Scientist: A tyrosine on one of the target's strands sits amid the site, with hydrophobic side chains and several arginines around it. The target is a DUF3108 domain-containing protein from unclassified Betaproteobacteria.

Its sequence is: MTRNLAFVAACIFAGASAAQPPHKLSLTYDVSYNGIVAAELTEVLEHDGKRFSLSSEGRGKGIGALLYHGVAKRWCRGEITSAGLRPLEYRDQRGDQPATVAIFDWARKTLTQEHDGKNETTNLVPALHDRLSFLYNFAFQSAPDLKPGKEIKVTLTDGRGLTRFQYKVAGREMLKTPAGELETVRLVKQRENQDDKGTEIWFASGRDYLPVRILVVESDGVRIDQVLTRIGN

The starting minibinder is: EDEEELEEDLEEVIEELIEEFRGKNPEENFDMLFARLIKWFEKNGIDPEEFEELFEKAAEIMRELTGVDDFGFDFDYF

Computed backbone of the complex, before any changes:
């Protein structure tokens, strides 16, 4: 007596993971605060292989909508290089307030930050990004070097100031999300002291190294957890 | 009776949180304030089904104490 076995065809895409993300891509995240989902982010990436733009809109969700009715908007544009994203302009706008702005002038090697009626120009520093261009940076590197133990230094502007971070690659893991099960690589912020907050960021190594989770744990145990819920065109 | 005591305790914790944020932009710290209120609710054994009502009371208390009614998530936590 013979039994028919259904073959599950495994489609293995070798080498295609080095391709850039789609020219337009939308990512939606839930943000939880001590395990309670209370906000939602929608991010849109647009690019033509040479230039990019990123927008991010945050809104209250569930009980969070009781306290926040506005929209937090962030936006970044710049250039795509073989080393990744090179930002030119970053904006952060809350409701109708004037935007907080960072302008990157790579030819003159200056950073201009505009906030609260002030305009401050300083020298560019190595590995300078805004938060959006950093998160999407690895998706545009032709050969991201994200082996376990690799150290990554970055300086981030939020339009008001600069903060230096050092991350270490912790390794690969499968991450379960509402958007599905994703093969990821995790970056862990190196703490400068015991009172420093913990930060971990997951990038989907199986999906163009796009950012799929951010976990912040404060020294007092407060947790903020941003997790991908949807990704598509 | 226990409800009256809980509301007084909620007002006290909100006053402490607002004082902690003194000299800071409340909009930059709202994510943390929100998370600490949830932590406080859980510590006091409050059922998640009751969170909405207590957040409405917390919002009212915050508006009374600060005069600010457009606190918002800043999404700038890393």
């Amino acid at each position: 007596m013979t039994r028919n076995l259904a073959f599950v065809a495994a489609c293995i895409f070798a080498g295609a993971s080095a391709a850039q993300p789609p020219h337009k891509l939308s990512l939606t995240y839930d943000v939880s605060y001590n395990g309670i989902v209370a906000a939602e982010l929608t991010e849109v990436l647009e690019h033509d292989g040479k230039r990019f733009s990123l927008s991010s809109e945050g809104r209250g969700k569930g009980i969070g909508a009781l306290l926040y009715h506005g929209v937090a908007k962030r936006w970044c544009r710049g250039e795509i290089t073989s080393a990744g994203l090179r930002p030119l302009e970053y904006r952060d706008q809350r409701g109708d307030q004037p935007a907080t702005v960072a302008i990157f002038d790579w030819a003159r090697k200056t950073l201009t930050q505009e906030h609260d009626g002030k305009n401050e120009t300083t020298n560019l520093v190595p590995a300078l990004h805004d938060r959006l261009s950093f998160l999407y940076n690895f998706a545009f590197q032709s050969a991201p070097d994200l082996k376990p133990g690799k150290e990554i230094k970055v300086t981030l502007t939020d339009g008001r100031g600069l903060t230096r971070f050092q991350y270490k690659v912790a390794g690969r893991e499968m991450l379960k999300t509402p958007a599905g099960e994703l093969e990821t690589v995790r970056l862990v912020k190196q703490r400068e002291n015991q009172d420093d907050k913990g930060t971990e960021i997951w990038f989907a190594s199986g999906r163009d190294y796009l950012p799929v989770r951010i976990l912040v744990v404060e020294s007092d145990g407060v947790r903020i957890d941003q997790v991908l819920t949807r990704i598509g065109n | 009776e226990d409800e009256e005591e809980l509301e007084e305790d909620l007002e006290e914790v909100i006053e402490e949180l607002i004082e902690e944020f003194r000299g800071k932009n409340p909009e930059e710290n709202f994510d943390m304030l929100f998370a600490r209120l949830i932590k406080w609710f859980e510590k006091n054994g409050i059922d998640p089904e009751e969170f909405e009502e207590l957040f409405e009371k917390a919002a009212e208390i915050m508006r009374e104490l600060t005069g600010v009614d457009d606190f918002g998530f800043d999404f700038d936590y890393f």

Colleague: That tyrosine is the target's Tyr33. All structures and binding outcomes here are predictions, with no experiment behind them. Each variant mutates the binder's running best and is compared with it.

Scientist: What does Phe34Ser/Phe51Trp do, in helices 2 and 3?

Colleague: It is predicted to be very harmful. Phe34 normally lies against target Tyr33, Ala38, Ile63, Gly64 and Leu67, and Phe51 against Ile36 and Ile63. The variant cannot be placed reliably. Serine may strip this hydrophobic patch, or tryptophan may crowd it.

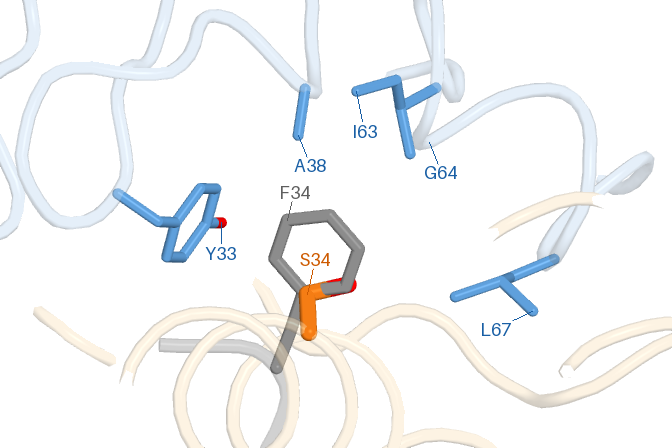
Phe34Ser near target Tyr33, Ile63 and Leu67, with the old side chain gray, the new orange and target residues blue. Dashes in these pictures mark polar contacts in a single prediction; the discussion ignores those that don't recur across predictions.

Scientist: And Arg36Tyr/Phe71Leu?

Colleague: The calculation disfavors it, and its pose is uncertain. Tyrosine cannot keep Arg36's salt bridge to target Asp220, while Phe71, in the binder's tail, only grazes target Leu67 and Tyr68. Either mutation could be responsible.

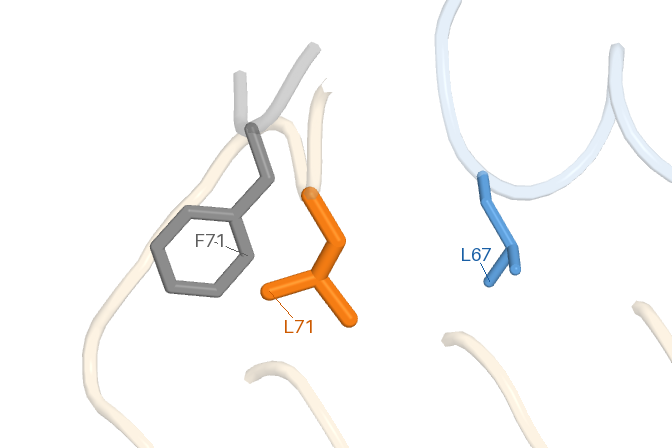
Phe71Leu beside target Leu67.

Scientist: What about Phe30Met/Phe75Ser?

Colleague: That is a far poorer predicted binder, with no dependable pose. Phe30 touches target Leu67, and Phe75 fills a pocket of target Val31, Ala39, Leu41, Gly58 and Ala72. Serine probably leaves it empty, though the mutations aren't separated.

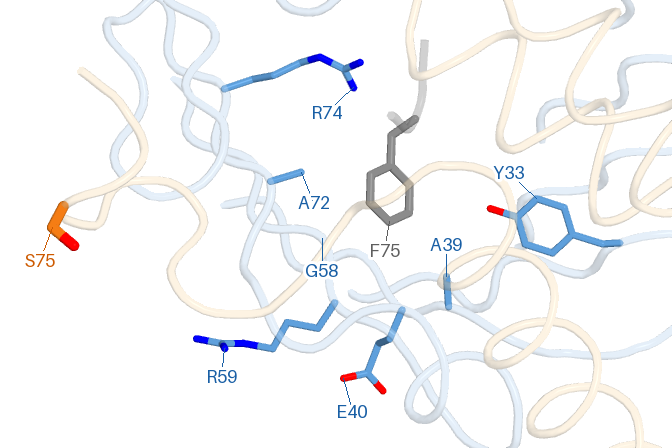
Phe75Ser laid onto the earlier pose, near target Ala39, Gly58 and Ala72.

Scientist: How does Arg36Trp/Phe75Asp fare?

Colleague: It is computed to be unfavorable, and its placement is unresolved. It removes the charge that pairs with target Asp220 and offers a carboxylate to a hydrophobic pocket. Both could cost something.

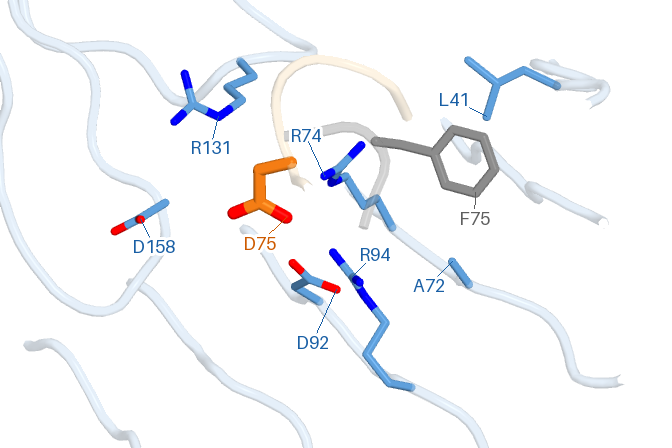
Phe75Asp laid onto the earlier pose, near target Leu41, Ala72 and Arg74.

Scientist: And Arg36Ile/Phe73Arg?

Colleague: Weaker binding is predicted. The pose shifts, and Ile36 finds no lasting partner. Phe73 nestles among target Tyr33, Ala38, Ala39, Gly60, Gly64 and Tyr68, whereas Arg73 loses that packing and approaches the like charge of target Arg160. Both losses may contribute.

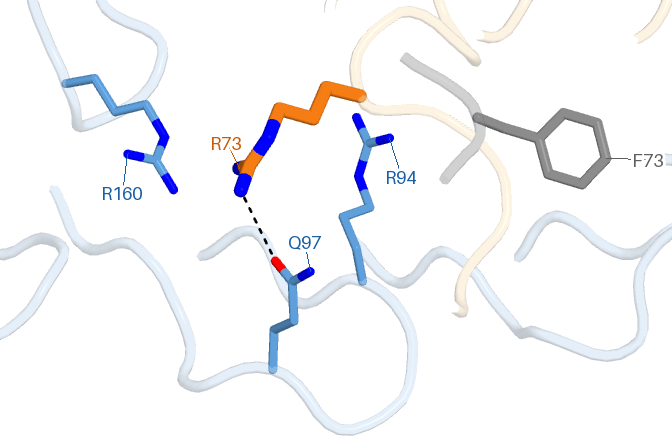
Phe73Arg with the old binder laid onto the new pose, near target Arg94, Gln97 and Arg160.

Scientist: What happens with Met32Arg/Phe78Tyr?

Colleague: It is predicted to be harmless, with no clear gain. Arg32 forms a salt bridge to target Glu218 but gives up methionine's contact with Val222. Tyr78 stays against target Leu135 and Ile214, leaves Ile201, and adds hydrogen bonds to Arg74 and the Arg131 backbone. The running best remains the starting design.

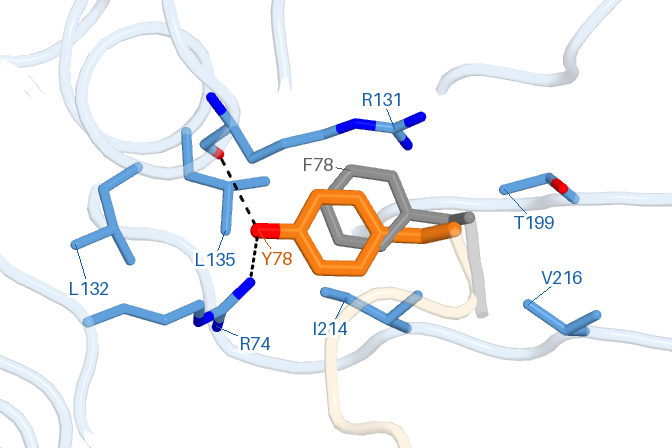
Phe78Tyr among target Arg74, Arg131, Leu135 and Ile214.

Scientist: Does Ala35Gly, in helix 2, change anything?

Colleague: It is computed to be neutral. Alanine rests on target Tyr33 and Val222 and makes a backbone hydrogen bond to Asn34, while glycine merely brushes the latter pair. The methyl group seems dispensable.

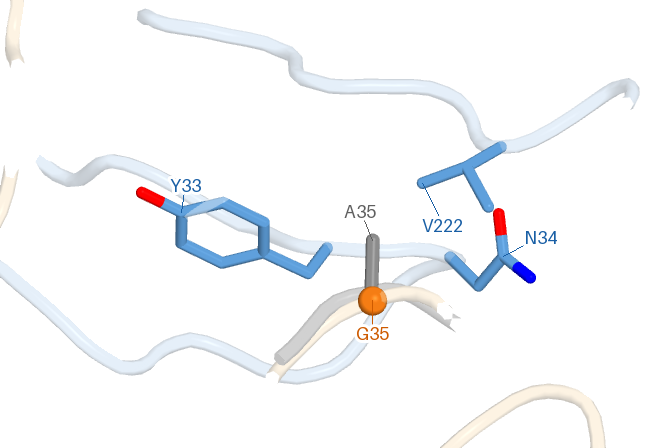
Ala35Gly beside target Tyr33, Asn34 and Val222.

Scientist: And Ala59Ile/Phe75Asp?

Colleague: The calculation strongly disfavors it and gives no trustworthy pose. Ala59, in helix 3, meets target Leu67, where isoleucine may be too bulky. Aspartate again replaces the pocket-filling ring, so the blame can't be divided.

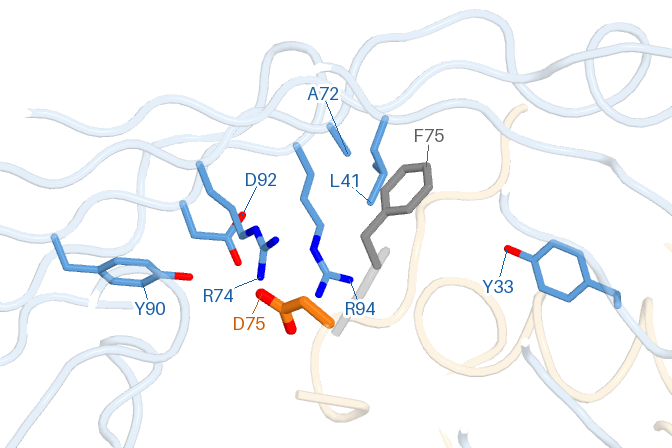
Phe75Asp near target Leu41, Ala72 and Arg74.

Scientist: What about Ile38Val/Asp74Ser?

Colleague: Predicted binding is about the same. The shorter Val38 keeps target Asn34 and Ile36 but loses Tyr33. Ser74 retains the hydrogen bonds to target Arg74 and Arg94. These use the binder's backbone, which probably explains the tolerance.

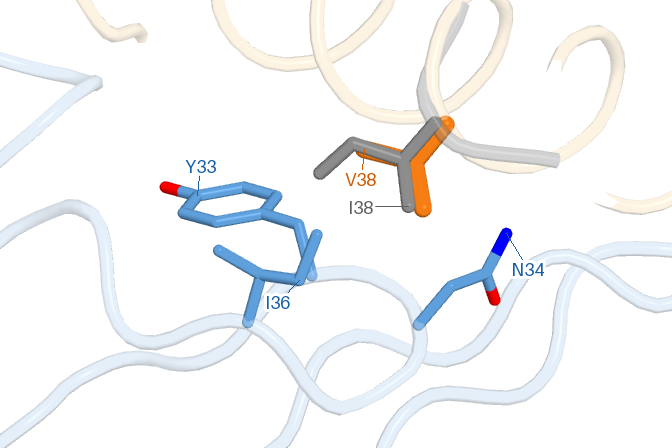
Ile38Val beside target Tyr33, Asn34 and Ile36.

Scientist: And Asp74His/Tyr77Phe, both in the tail?

Colleague: The calculation is indifferent. His74 leans on target Arg94 and keeps that backbone bond, though not the one to Arg74. Phe77 loses the hydrogen bond to target Gln226 but still covers Val31, Val216 and Ile224, suggesting the ring matters more than the hydroxyl.

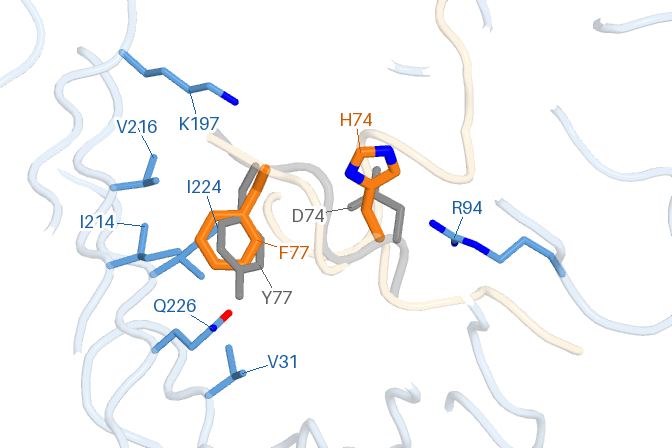
Tyr77Phe and Asp74His, with target Val31, Arg94, Val216, Ile224 and Gln226.

Scientist: How about Glu52Asn, in helix 3?

Colleague: It is predicted to be harmful. Both side chains touch target Ile63. Binder Phe51 loses Ile63, but that also happens in neutral variants, so the contacts don't explain this result.

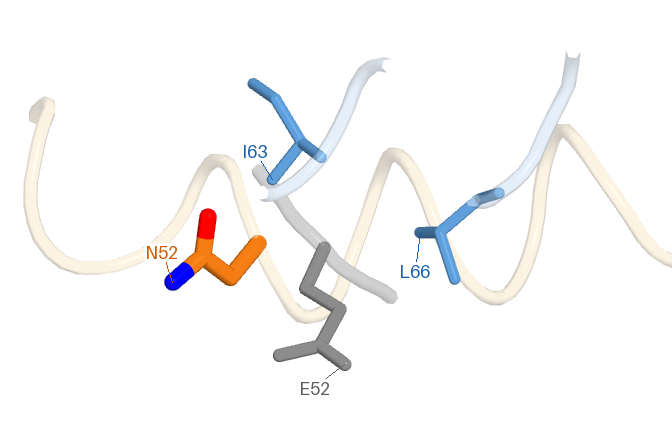
Glu52Asn near target Ile63 and Leu66.

Scientist: What does Phe75Tyr do alone?

Colleague: It is predicted to bind more weakly. Tyrosine hydrogen-bonds to the backbone of target Ala72 and keeps Leu41, but loses Val31, Ala39 and Gly58. Accommodating the hydroxyl apparently pulls the ring from its snug position.

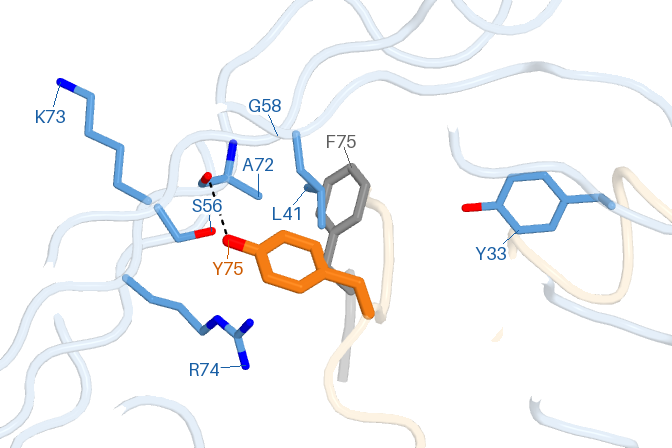
Phe75Tyr among target Leu41, Gly58, Ala72 and Arg74.

Scientist: And its neighbor, Asp76Asn?

Colleague: That is computed to be favorable and becomes the running best. Aspartate forms salt bridges with target Arg74 and Arg131, but also sits near the negative Asp158. Asparagine surrenders the bridges and stays against Arg131. Relief from repulsion, or an easier burial of a neutral group, may outweigh the loss.

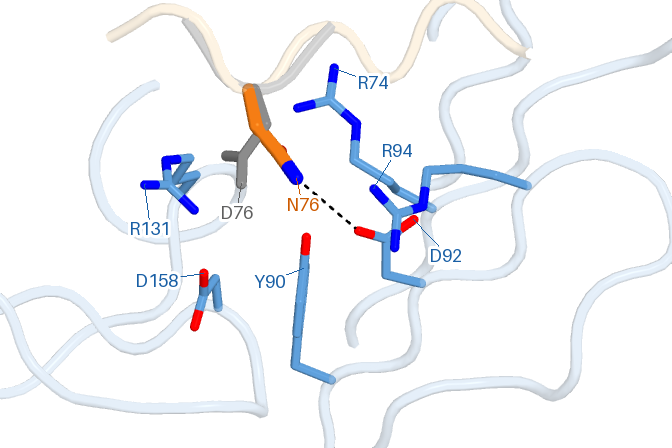
Asp76Asn near target Arg74, Arg131 and Asp158.

Scientist: With that in place, what about Phe75Leu?

Colleague: It is a poorer predicted binder. Leucine touches target Leu41, Ala72 and Arg74 but, like tyrosine, misses Val31, Ala39 and Gly58. Being hydrophobic seems insufficient without phenylalanine's shape.

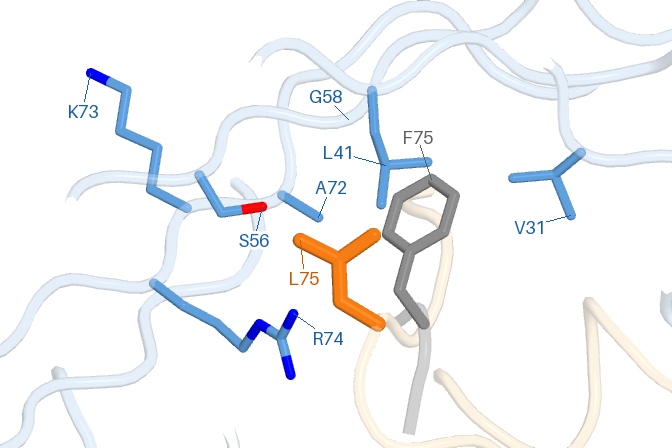
Phe75Leu among target Val31, Leu41, Gly58 and Ala72.

Scientist: And Gly72Tyr/Phe78Tyr?

Colleague: Tighter binding is predicted, so both join Asn76 in the running best. Gly72 hardly reaches target Tyr68, whereas Tyr72 lies against Gly70 and Arg94. Tyr78 again adds hydrogen bonds to target Arg74 and Arg131, and binder Phe30 moves from target Leu67 to Tyr68. The added ring may help, but neither mutation is tested alone.

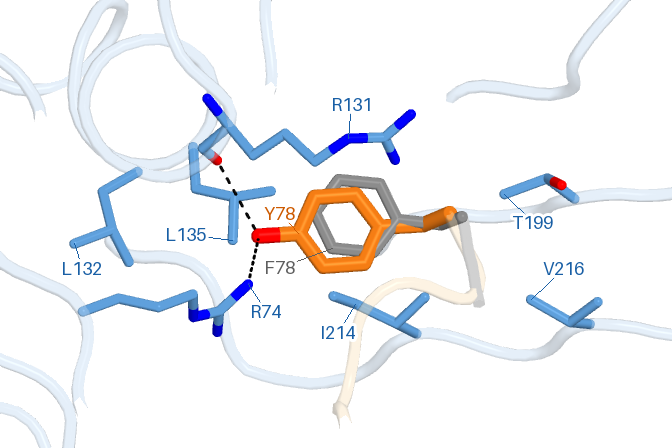
Phe78Tyr with target Arg74, Arg131, Leu135 and Ile214.

Scientist: What about the charge reversal Asp70Lys?

Colleague: It is computed to be highly unfavorable. Aspartate sits near the like charge of target Asp96, while lysine rests against His69. Binder Phe30 loses its backbone bond to target Tyr68, and Phe71 loses its contact there too. The tail may rearrange, but the contacts don't clearly explain so large a drop.

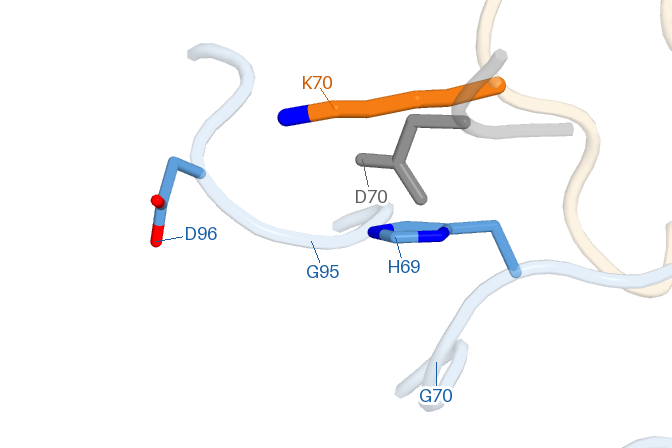
Asp70Lys near target His69 and Asp96.

Scientist: And Tyr78Trp?

Colleague: It is predicted to be harmless but no better, so tyrosine stays. Tryptophan reaches target Phe134, Leu156 and Ile201 while losing tyrosine's side-chain hydrogen bonds. Extra packing plausibly offsets them.

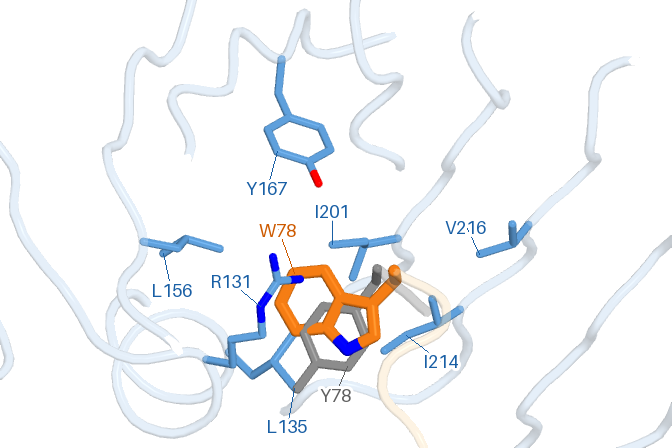
Tyr78Trp among target Arg131, Leu135, Leu156 and Ile201.

Scientist: Which design is best overall?

Colleague: The one carrying Gly72Tyr/Asp76Asn/Phe78Tyr, a far better predicted binder than the start, with a confidently modelled interface.

Its sequence is: EDEEELEEDLEEVIEELIEEFRGKNPEENFDMLFARLIKWFEKNGIDPEEFEELFEKAAEIMRELTGVDDFYFDFNYY

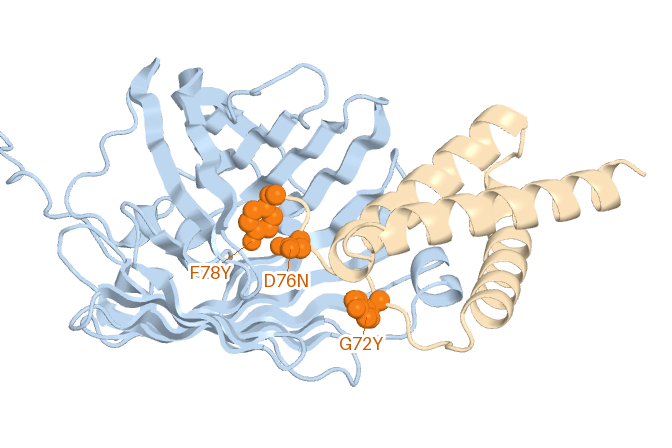
The final complex, with the target pale blue, the binder pale orange and side chains differing from the start as orange spheres.

Scientist: So what does this target want?

Colleague: The predictions favor an aromatic tail lying along its strands. The clearest preference is phenylalanine at binder position 75, over tyrosine or leucine. Position 77 accepts tyrosine or phenylalanine, and 78 accepts tyrosine or tryptophan. Neutral asparagine is favored over aspartate at 76, despite the nearby target arginines, and Tyr72 is favored together with Tyr78.

On evidence from paired mutations only, keep binder Phe34 and Phe73 around target Tyr33, Phe51 against Ile36 and Ile63, and Arg36 opposite Asp220. Binder positions 32, 35, 38 and 74 appear more forgiving. The predictions argue against small or charged residues at 75, asparagine at 52 and lysine at 70, however attractive the local charges look.